# Shaping an antibody Fv against a Bacillaceae phage protein

The target is a phage protein from Bacillaceae, or possibly one domain of it: MNEIFTDYGIAIHEKDGRYFYTTDSGWFVSRDVTFEITKAEAEKAQLNAQEAYIILMKYERLGKYKF

The starting Fv, with heavy and light chains each numbered sequentially: VH: QVQLLQSGAELVRPGSSVKISCKASGYTFTDYIMHWVKQRPGQGLEWIGQIIPENGETHYNGNFRDKATLTADKSSSTAYMHLSSLTSEDSAVYFCARQSQLMSLFLYWGQGTLVTVSA VL: DIQMTQSPASLSVSVGETVTITCRASENINNQLIWYQQKQGKSPQLLVYAASILYDGVPSRFSGSGSGTQYSLKINSLQSEDFGSYYCQHPSKGTTTFGAGTKLEIK

A model of the two together, with the target as the first chain:
């Protein structure tokens, strides 16, 4: 994976035209949680913290991730 | 729709115990941590502890370690809090709250359960 | 444990005024600060997370700011529905800490 962005506590990675968002889950142990996002979302997340956290909240509402 | 429905108000005597429930619906119960929060009349919010419903693992605020016991029943999607050796200081509203998966937010709260400890 | 010092404890204000509520952490919490609103007899509702990000549906008259150990919630042009209590929260690993709260009362 190629890290293309890191700021405000998140990172964006790219591999073979696919984009991945990494954040600290804030659980008992610090764990990075990584999930796939769209190219458009990857571009928006790099604009500022507000856009990055709006995207994070979108994926939170999808409820796909387990502890 | 995510809902957390708590059991009804309790009027109990000093030295007794009480068990209050938080029934979850609208989501997969075992995918999220459940927290409990105390609020005494006219006072602020105090975190009691959390439970991981999938495996029953708990973590407590040290002030509550000898007061509260958290459990979860996966088959009924219900979290429980048992309060022991009740005193007037335990008279409060108790909330359950669900932690978000990707952030440490309490997005969903139960309606609260009033516990009144009275002689 | 990280201590959260919230001020003021209470405030009497009129509709249309601007209010600022502050929360000070005992150490740097790196913008890991959450604001909740609680109306009387209700459970808390999320307003702001990550110090400055408004939750969906929260009116733009609310704003969060700060960094390090000092954080603020500002309410511009207060509305009648804004009265109630406000709490800051810092989630630590393995625990969480609330501020003591600020009660916002109509004057």
């Amino acid at each position: 994976m190629n890290e293309i962005f890191t700021d405000y506590g998140i990172a964006i990675h790219e591999k073979d035209g696919r984009y991945f968002y990494t954040t600290d889950s804030g659980w008992f142990v610090s764990r990075d949680v990584t999930f796939e996002i769209t190219k458009a979302e990857a571009e928006k997340a790099q604009l500022n913290a507000q856009e990055a956290y709006i995207i994070l909240m979108k994926y939170e509402r999808l409820g796909k991730y387990k502890f | 729709q995510v809902q957390l429905l708590q059991s009804g108000a309790e009027l109990v005597r000093p030295g007794s115990s009480v068990k209050i429930s938080c029934k979850a619906s609208g989501y997969t119960f075992t995918d999220y941590i459940m927290h409990w929060v105390k609020q005494r009349p006219g006072q602020g919010l105090e975190w009691i502890g959390q439970i991981i419903p999938e495996n029953g693992e708990t973590h407590y605020n040290g002030n509550f370690r000898d007061k509260a016991t958290l459990t979860a029943d996966k088959s009924s999607s219900t979290a429980y809090m048992h309060l022991s050796s009740l005193t007037s200081e335990d008279s409060a509203v108790y909330f359950c709250a669900r932690q978000s998966q990707l952030m440490s937010l309490f997005l969903y709260w139960g309606q609260g359960t009033l516990v009144t400890v009275s002689a | 444990d990280i201590q959260m010092t919230q001020s003021p404890a209470s405030l009497s204000v009129s509709v249309g005024e601007t209010v600022t509520i502050t929360c000070r952490a005992s150490e740097n919490i790196n913008n890991q600060l959450i604001w909740y609103q609680q109306k009387q007899g209700k459970s808390p509702q999320l307003l702001v997370y990550a110090a400055s990000i408004l939750y969906d549906g929260v009116p733009s008259r609310f704003s969060g700011s700060g960094s390090g150990t000092q954080y603020s919630l500002k309410i511009n042009s207060l509305q009648s529905e804004d009265f109630g209590s406000y709490y800051c929260q810092h989630p630590s690993k393995g625990t969480t800490t609330f501020g003591a709260g600020t009660k916002l009362e109509i004057k």

Structures and outcomes alike come from a computer model of the interface, with nothing measured in a laboratory.

## Around the target's Trp27 loop

What does light K93R do in CDR-L3? Predicted binding is unchanged, so the starting Fv remains the parent sequence. Like lysine, arginine rests against target Ser30, and it adds a salt bridge to target Asp24. Heavy Ser104 loses its hydrogen bond to the target Gly26 backbone, which may offset the gain.

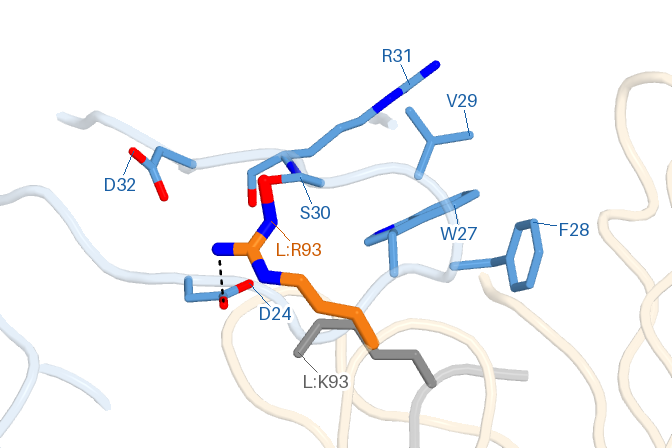
Light K93R near target Asp24 and Ser30, with the old side chain gray, the new one orange and target residues blue. Throughout, dashed lines are the polar contacts of just the one model drawn; a bond that most other predictions lack is treated as absent in the text.

How does heavy I52M fare in CDR-H2? It scores level with the parent sequence and is not kept. Methionine retains isoleucine's contact with target Trp27 and also reaches target Phe67, but the hydrogen bond from heavy Ser104 disappears again. Extra packing need not bring a net benefit.

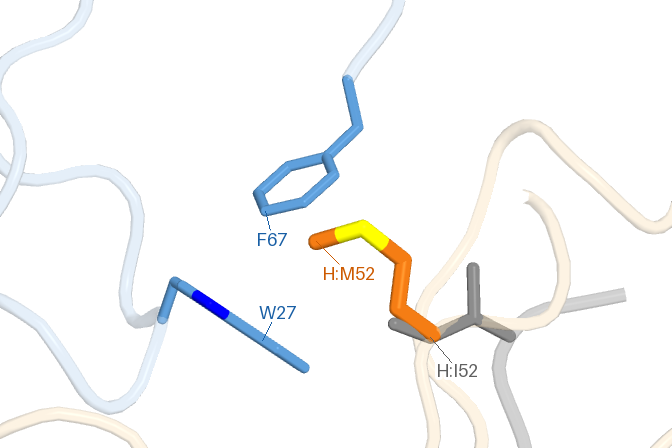
Heavy I52M with target Trp27 and Phe67.

What follows from heavy Q99F in CDR-H3 with light Y49K in the framework? The modelled interface deteriorates. In the parent sequence, heavy Gln99 only grazes target Gly26 and Trp27, while light Tyr49 lies against target Tyr53 and Met57 and hydrogen-bonds to the former's backbone. The new design cannot be placed reliably on the target, so its contacts offer no explanation.

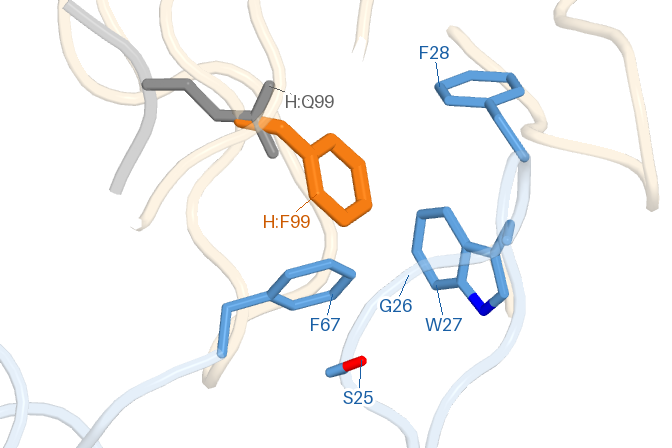
Heavy Q99F with target Gly26, Trp27 and Phe28.

What about heavy I33P in CDR-H1 with light T95S in CDR-L3? The modelled interface improves, and both substitutions enter the parent sequence. Heavy Ile33 touches target Trp27, whereas proline meets target Phe67. Light Ser95 forms a backbone hydrogen bond with target Trp27, where threonine has no lasting contact. The smaller residues may let the tryptophan settle toward the light chain, though neither can be credited alone.

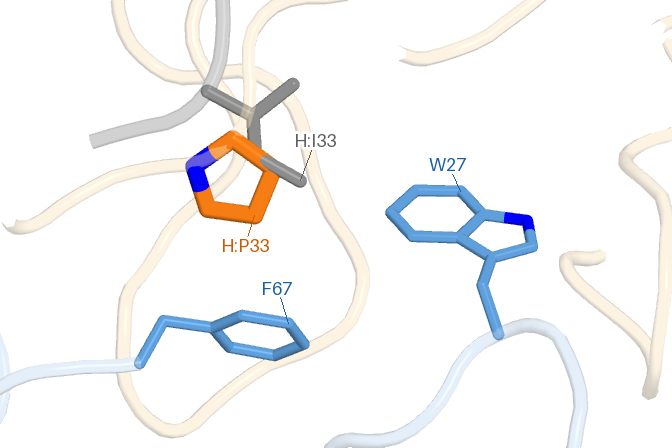
Heavy I33P with target Trp27 and Phe67.

## CDR-H3 and its neighbors

How does CDR-H3 respond to heavy R98T with heavy S100N? Predicted binding is sharply reduced. Neither residue at heavy position 98 engages the target steadily, and asparagine sits against target Glu60 as serine does. Nearby packing on the target helix grows, but contacts with target Phe35, Gly63 and Lys66 are lost, suggesting an indirect effect on loop shape.

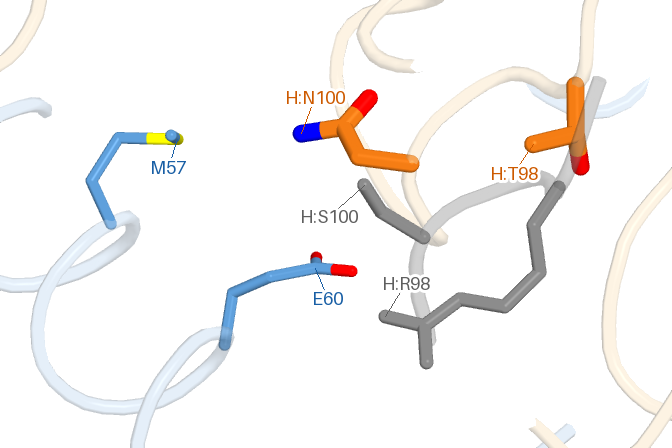
Heavy R98T and S100N with target Met57 and Glu60.

And how does that loop respond to heavy S100P with heavy L105I? The design scores below the parent sequence. Proline still meets target Glu60, while isoleucine keeps leucine's faint contact with target Met57 but not with Trp27. Despite new hydrogen bonds elsewhere, heavy Gln101 stops packing against target Gly63 and Tyr65, perhaps because proline constrains the adjoining backbone.

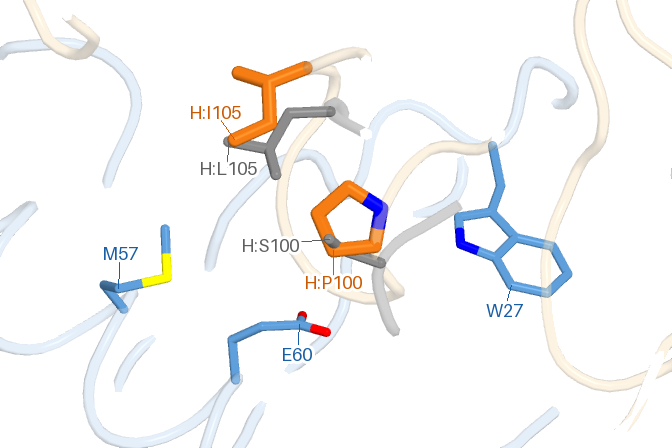
Heavy S100P and L105I with target Trp27, Met57 and Glu60.

What comes of heavy E54D in CDR-H2 with heavy S104A in CDR-H3? The pair is favored by the calculation and carried forward. The shorter acid preserves the salt bridge to target Lys66, and alanine lies against target Trp27 as serine does. Light Lys93 loses its packing on target Ser30. These contacts do not explain the gain.

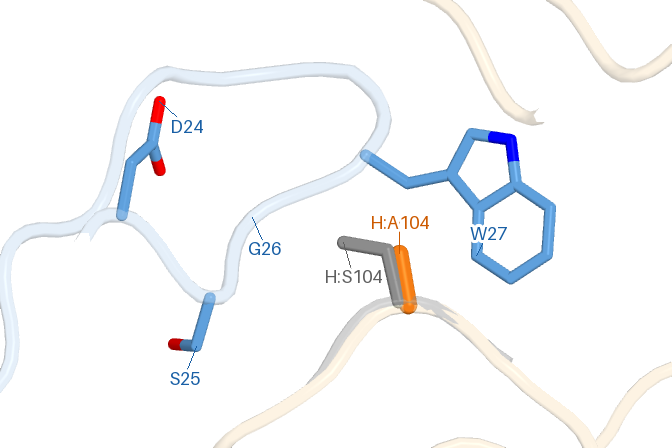
Heavy S104A beside the target stretch from Asp24 to Trp27.

Where does heavy Q99L with light K93T lead? The modelled interaction gets much weaker. Leucine still touches target Trp27 but lacks the amide with which glutamine hydrogen-bonds to the target Ser25 backbone. Light position 93 is peripheral before and after. CDR-H1 also loses contacts with target Lys66 and Phe67, so the cost may extend beyond the substituted sites.

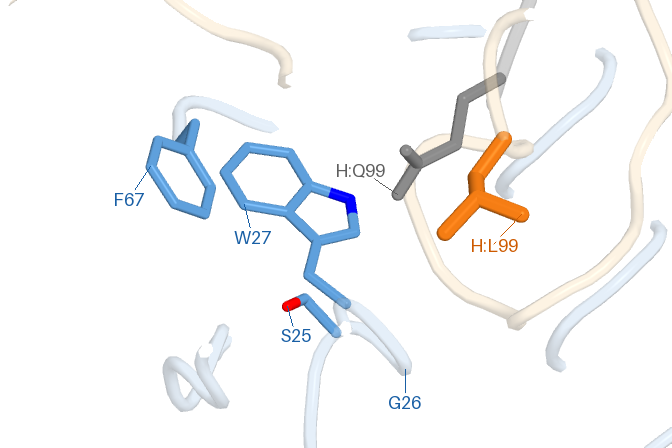
Heavy Q99L with target Ser25, Trp27 and Phe67.

What is the effect of heavy D54Y with heavy L102T? The design scores far below the parent sequence. Tyrosine gives up the salt bridge to target Lys66 and finds no steady partner. Heavy Leu102, in CDR-H3, fills a largely hydrophobic pocket lined by target Val33, Phe35, Leu56, Tyr59 and Tyr65. The smaller threonine adds hydrogen bonds to target Glu60 and Tyr65 but no longer reaches Phe35 or Tyr59. Either substitution could be responsible.

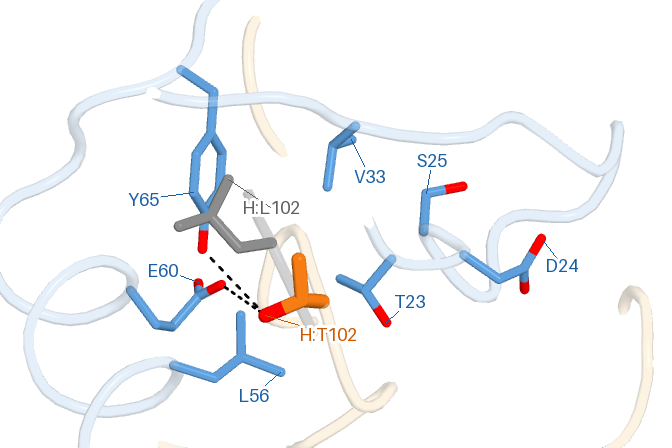
Heavy L102T with target Val33, Leu56, Glu60 and Tyr65.

What does heavy A104K do on its own? Predicted binding is improved, and lysine joins the parent sequence. It keeps alanine's contact with target Trp27, extends to target Ser25 and hydrogen-bonds to the target Gly26 backbone. Light Ser92 also gains a backbone hydrogen bond with target Trp27. A long stem ending in a charged hydrogen-bond donor appears to suit this loop.

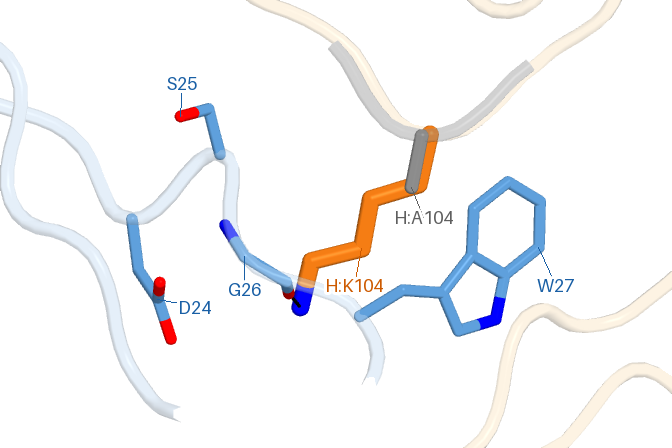
Heavy A104K with target Ser25, Gly26 and Trp27.

How do heavy S100N and Q101M work together in CDR-H3? They are strongly disfavored by the calculation. Asparagine maintains the contact with target Glu60. Methionine lies along target Tyr65, Lys66 and Phe67 but cannot reproduce glutamine's hydrogen bond to the Tyr65 backbone, and heavy Asp54 loses its salt bridge. Those polar losses may matter, although S100N also appears in an earlier disfavored pair.

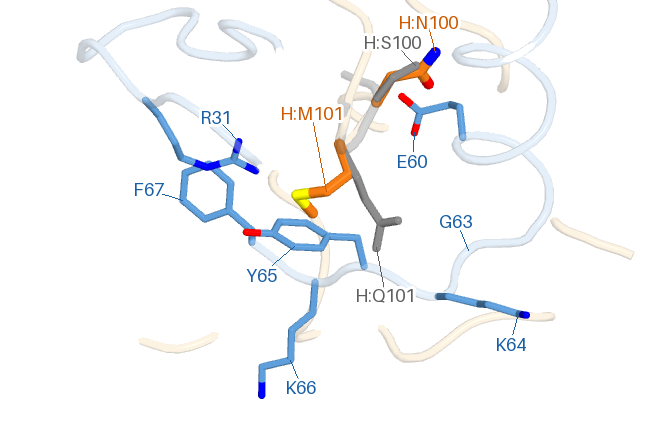
Heavy S100N and Q101M with target Glu60, Tyr65, Lys66 and Phe67.

What happens with heavy K104R plus light G94S in CDR-L3? The modelled interaction stays about as strong, and the parent sequence stands. Arginine keeps the hydrogen bond to target Gly26, and both it and light Lys93 form salt bridges to target Asp24. Serine, however, loses glycine's backbone hydrogen bond with target Trp27. Gain and loss may cancel.

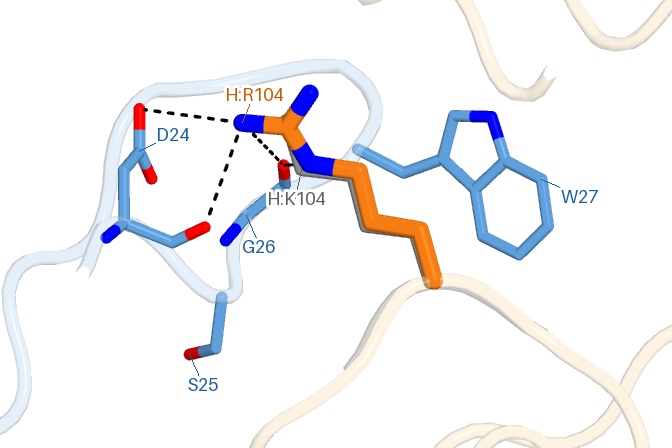
Heavy K104R with target Asp24, Gly26 and Trp27.

What of heavy M103D in CDR-H3 with light T96Y in CDR-L3? The modelled interface deteriorates markedly. Methionine covers target Leu56, Met57 and Glu60, whereas aspartate loses Met57 and brings a negative charge close to Glu60, probably repelling it. Tyrosine trades threonine's packing on target Trp27 for a hydrogen bond to the target Gly26 backbone. The whole Fv shifts, and CDR-H1 loses contacts with target Phe67.

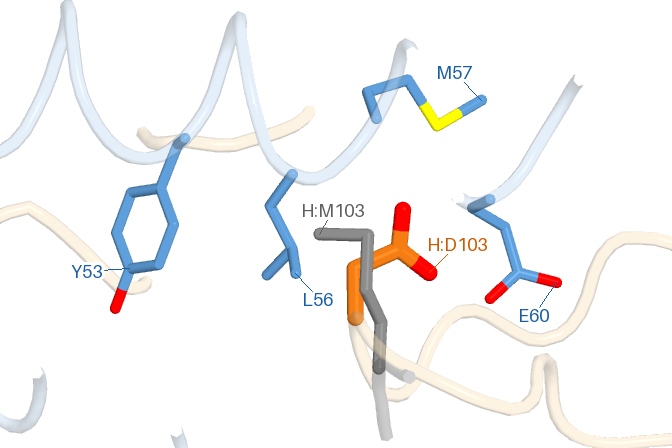
Heavy M103D with target Leu56, Met57 and Glu60.

## The charged rim

What results from heavy D31T in CDR-H1 with light D56N in CDR-L2? Predicted binding is greatly reduced. Threonine retains the packing on target Lys66 and the backbone hydrogen bond with target Phe67, but loses the salt bridge to Lys66. Asparagine merely brushes target Arg61, aspartate's salt-bridge partner. With other contacts intact, lost charge pairing is the likely cause, though each site's share is unknown.

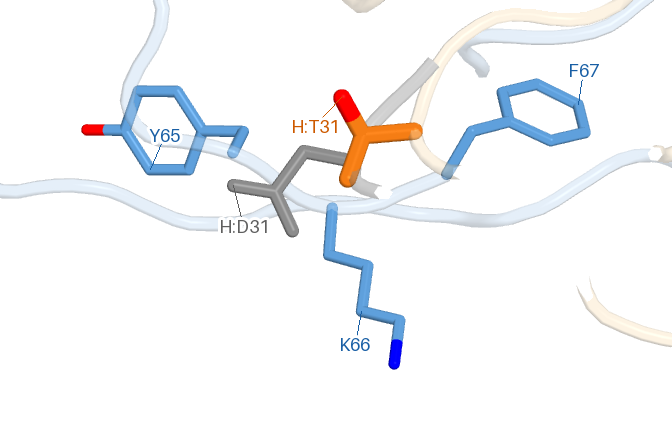
Heavy D31T with target Tyr65, Lys66 and Phe67.

## CDR-H3 and the light-chain loops

How does heavy K104M compare with the parent sequence? It scores far below. Methionine has a similar reach to lysine, yet holds none of its contacts with target Ser25, Gly26 and Trp27. Heavy His35 and Gln99 also let go of target Trp27, and heavy Trp47 of target Phe28. Since the small alanine is tolerated, the inference is that a long side chain here needs a polar, probably positive, tip.

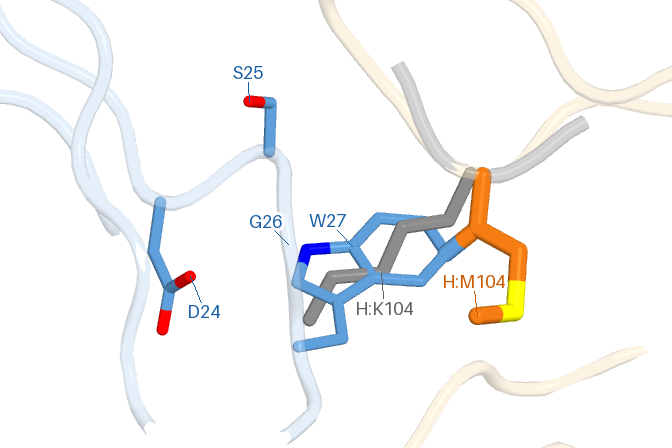
Heavy K104M with target Ser25, Gly26 and Trp27.

What if heavy Q99L accompanies heavy L102F? The modelled interaction gets far weaker. Leucine at heavy position 99 loses glutamine's contact with target Trp27. Phenylalanine stays in the pocket and reaches target Thr23, but misses target Val33 and Tyr59. The Fv moves, and CDR-H1 loses contacts with target Lys66 and Phe67. The ring may fit poorly, but Q99L could also account for the drop.

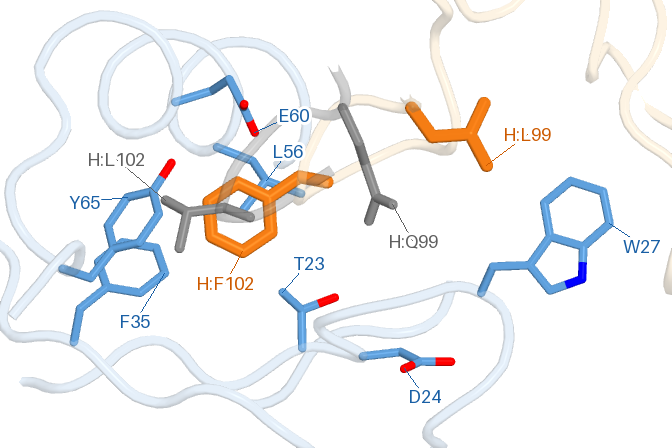
Heavy Q99L and L102F with target Trp27, Phe35, Leu56 and Tyr65.

How does heavy F106I in CDR-H3 fare with light Y55R in CDR-L2? Predicted binding is essentially unchanged, and neither is adopted. Isoleucine takes over phenylalanine's packing on target Trp27, while arginine abandons tyrosine's contacts with target Met57 and Arg61. Heavy Lys104 now touches target Asp24, but hydrogen bonds to target Gly26 and Trp27 vanish. The contacts leave it unclear why these losses cost so little.

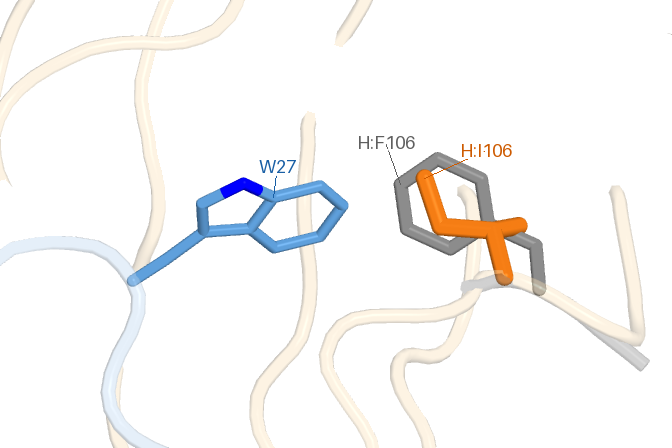
Heavy F106I with target Trp27.

What does heavy Q99F do alongside light S95Y? The combination is heavily disfavored by the calculation. Phenylalanine meets target Trp27 as glutamine does, but tyrosine loses serine's backbone hydrogen bond to that residue. Target Glu60 gains polar contacts with heavy Arg98 and Ser100 while losing its bond to the heavy Gln101 backbone. The added rings may crowd the tryptophan and displace CDR-H3.

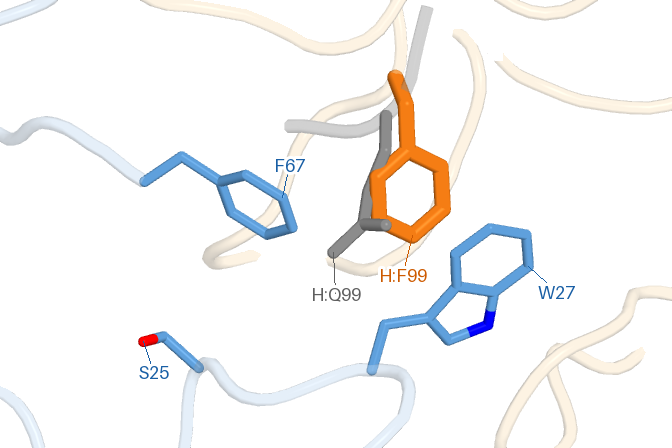
Heavy Q99F with target Ser25, Trp27 and Phe67.

## The whole interface

The best design carries heavy I33P, E54D and S104K (by way of alanine), together with light T95S. It scores far above the starting Fv, and its interface is predicted with confidence.

Its sequence is: VH: QVQLLQSGAELVRPGSSVKISCKASGYTFTDYPMHWVKQRPGQGLEWIGQIIPDNGETHYNGNFRDKATLTADKSSSTAYMHLSSLTSEDSAVYFCARQSQLMKLFLYWGQGTLVTVSA VL: DIQMTQSPASLSVSVGETVTITCRASENINNQLIWYQQKQGKSPQLLVYAASILYDGVPSRFSGSGSGTQYSLKINSLQSEDFGSYYCQHPSKGSTTFGAGTKLEIK

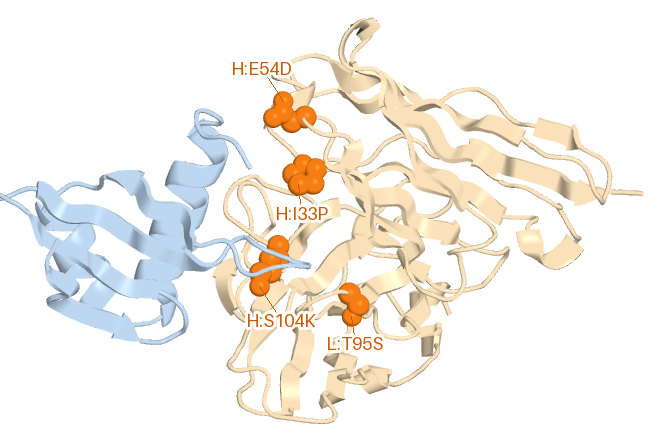
The final complex, with the target pale blue, the binder pale orange and side chains that differ from the start as orange spheres.

The predictions favor a CDR-H3 that combines hydrophobic packing with hydrogen bonds to the target backbone. Heavy Leu102 fills the pocket around target Phe35 and Tyr59, heavy Met103 covers the helix, and heavy Gln101 bonds to target Tyr65. Light Tyr49 and Ile53 extend the packing to target Tyr53. The clearest preference, supported by single substitutions, is for lysine at heavy position 104, with arginine a plausible alternative.

Around target Trp27 and Phe67, the calculation prefers compact residues, namely light Ser95 with heavy Pro33, alongside the polar heavy Gln99. At the rim it favors acids: heavy Asp31 and Asp54 facing target Lys66, and light Asp56 facing target Arg61. Heavy positions 52 and 106 and light position 55 appear more tolerant.

The predictions argue against methionine at heavy position 104. Less certainly, because the evidence comes from paired substitutions, they also disfavor hydrophobic replacements for heavy Gln99 or Gln101, asparagine or proline for heavy Ser100, a polar or aromatic residue for heavy Leu102, an acid beside target Glu60, tyrosine at light positions 95 or 96, and removal of the rim's negative charges.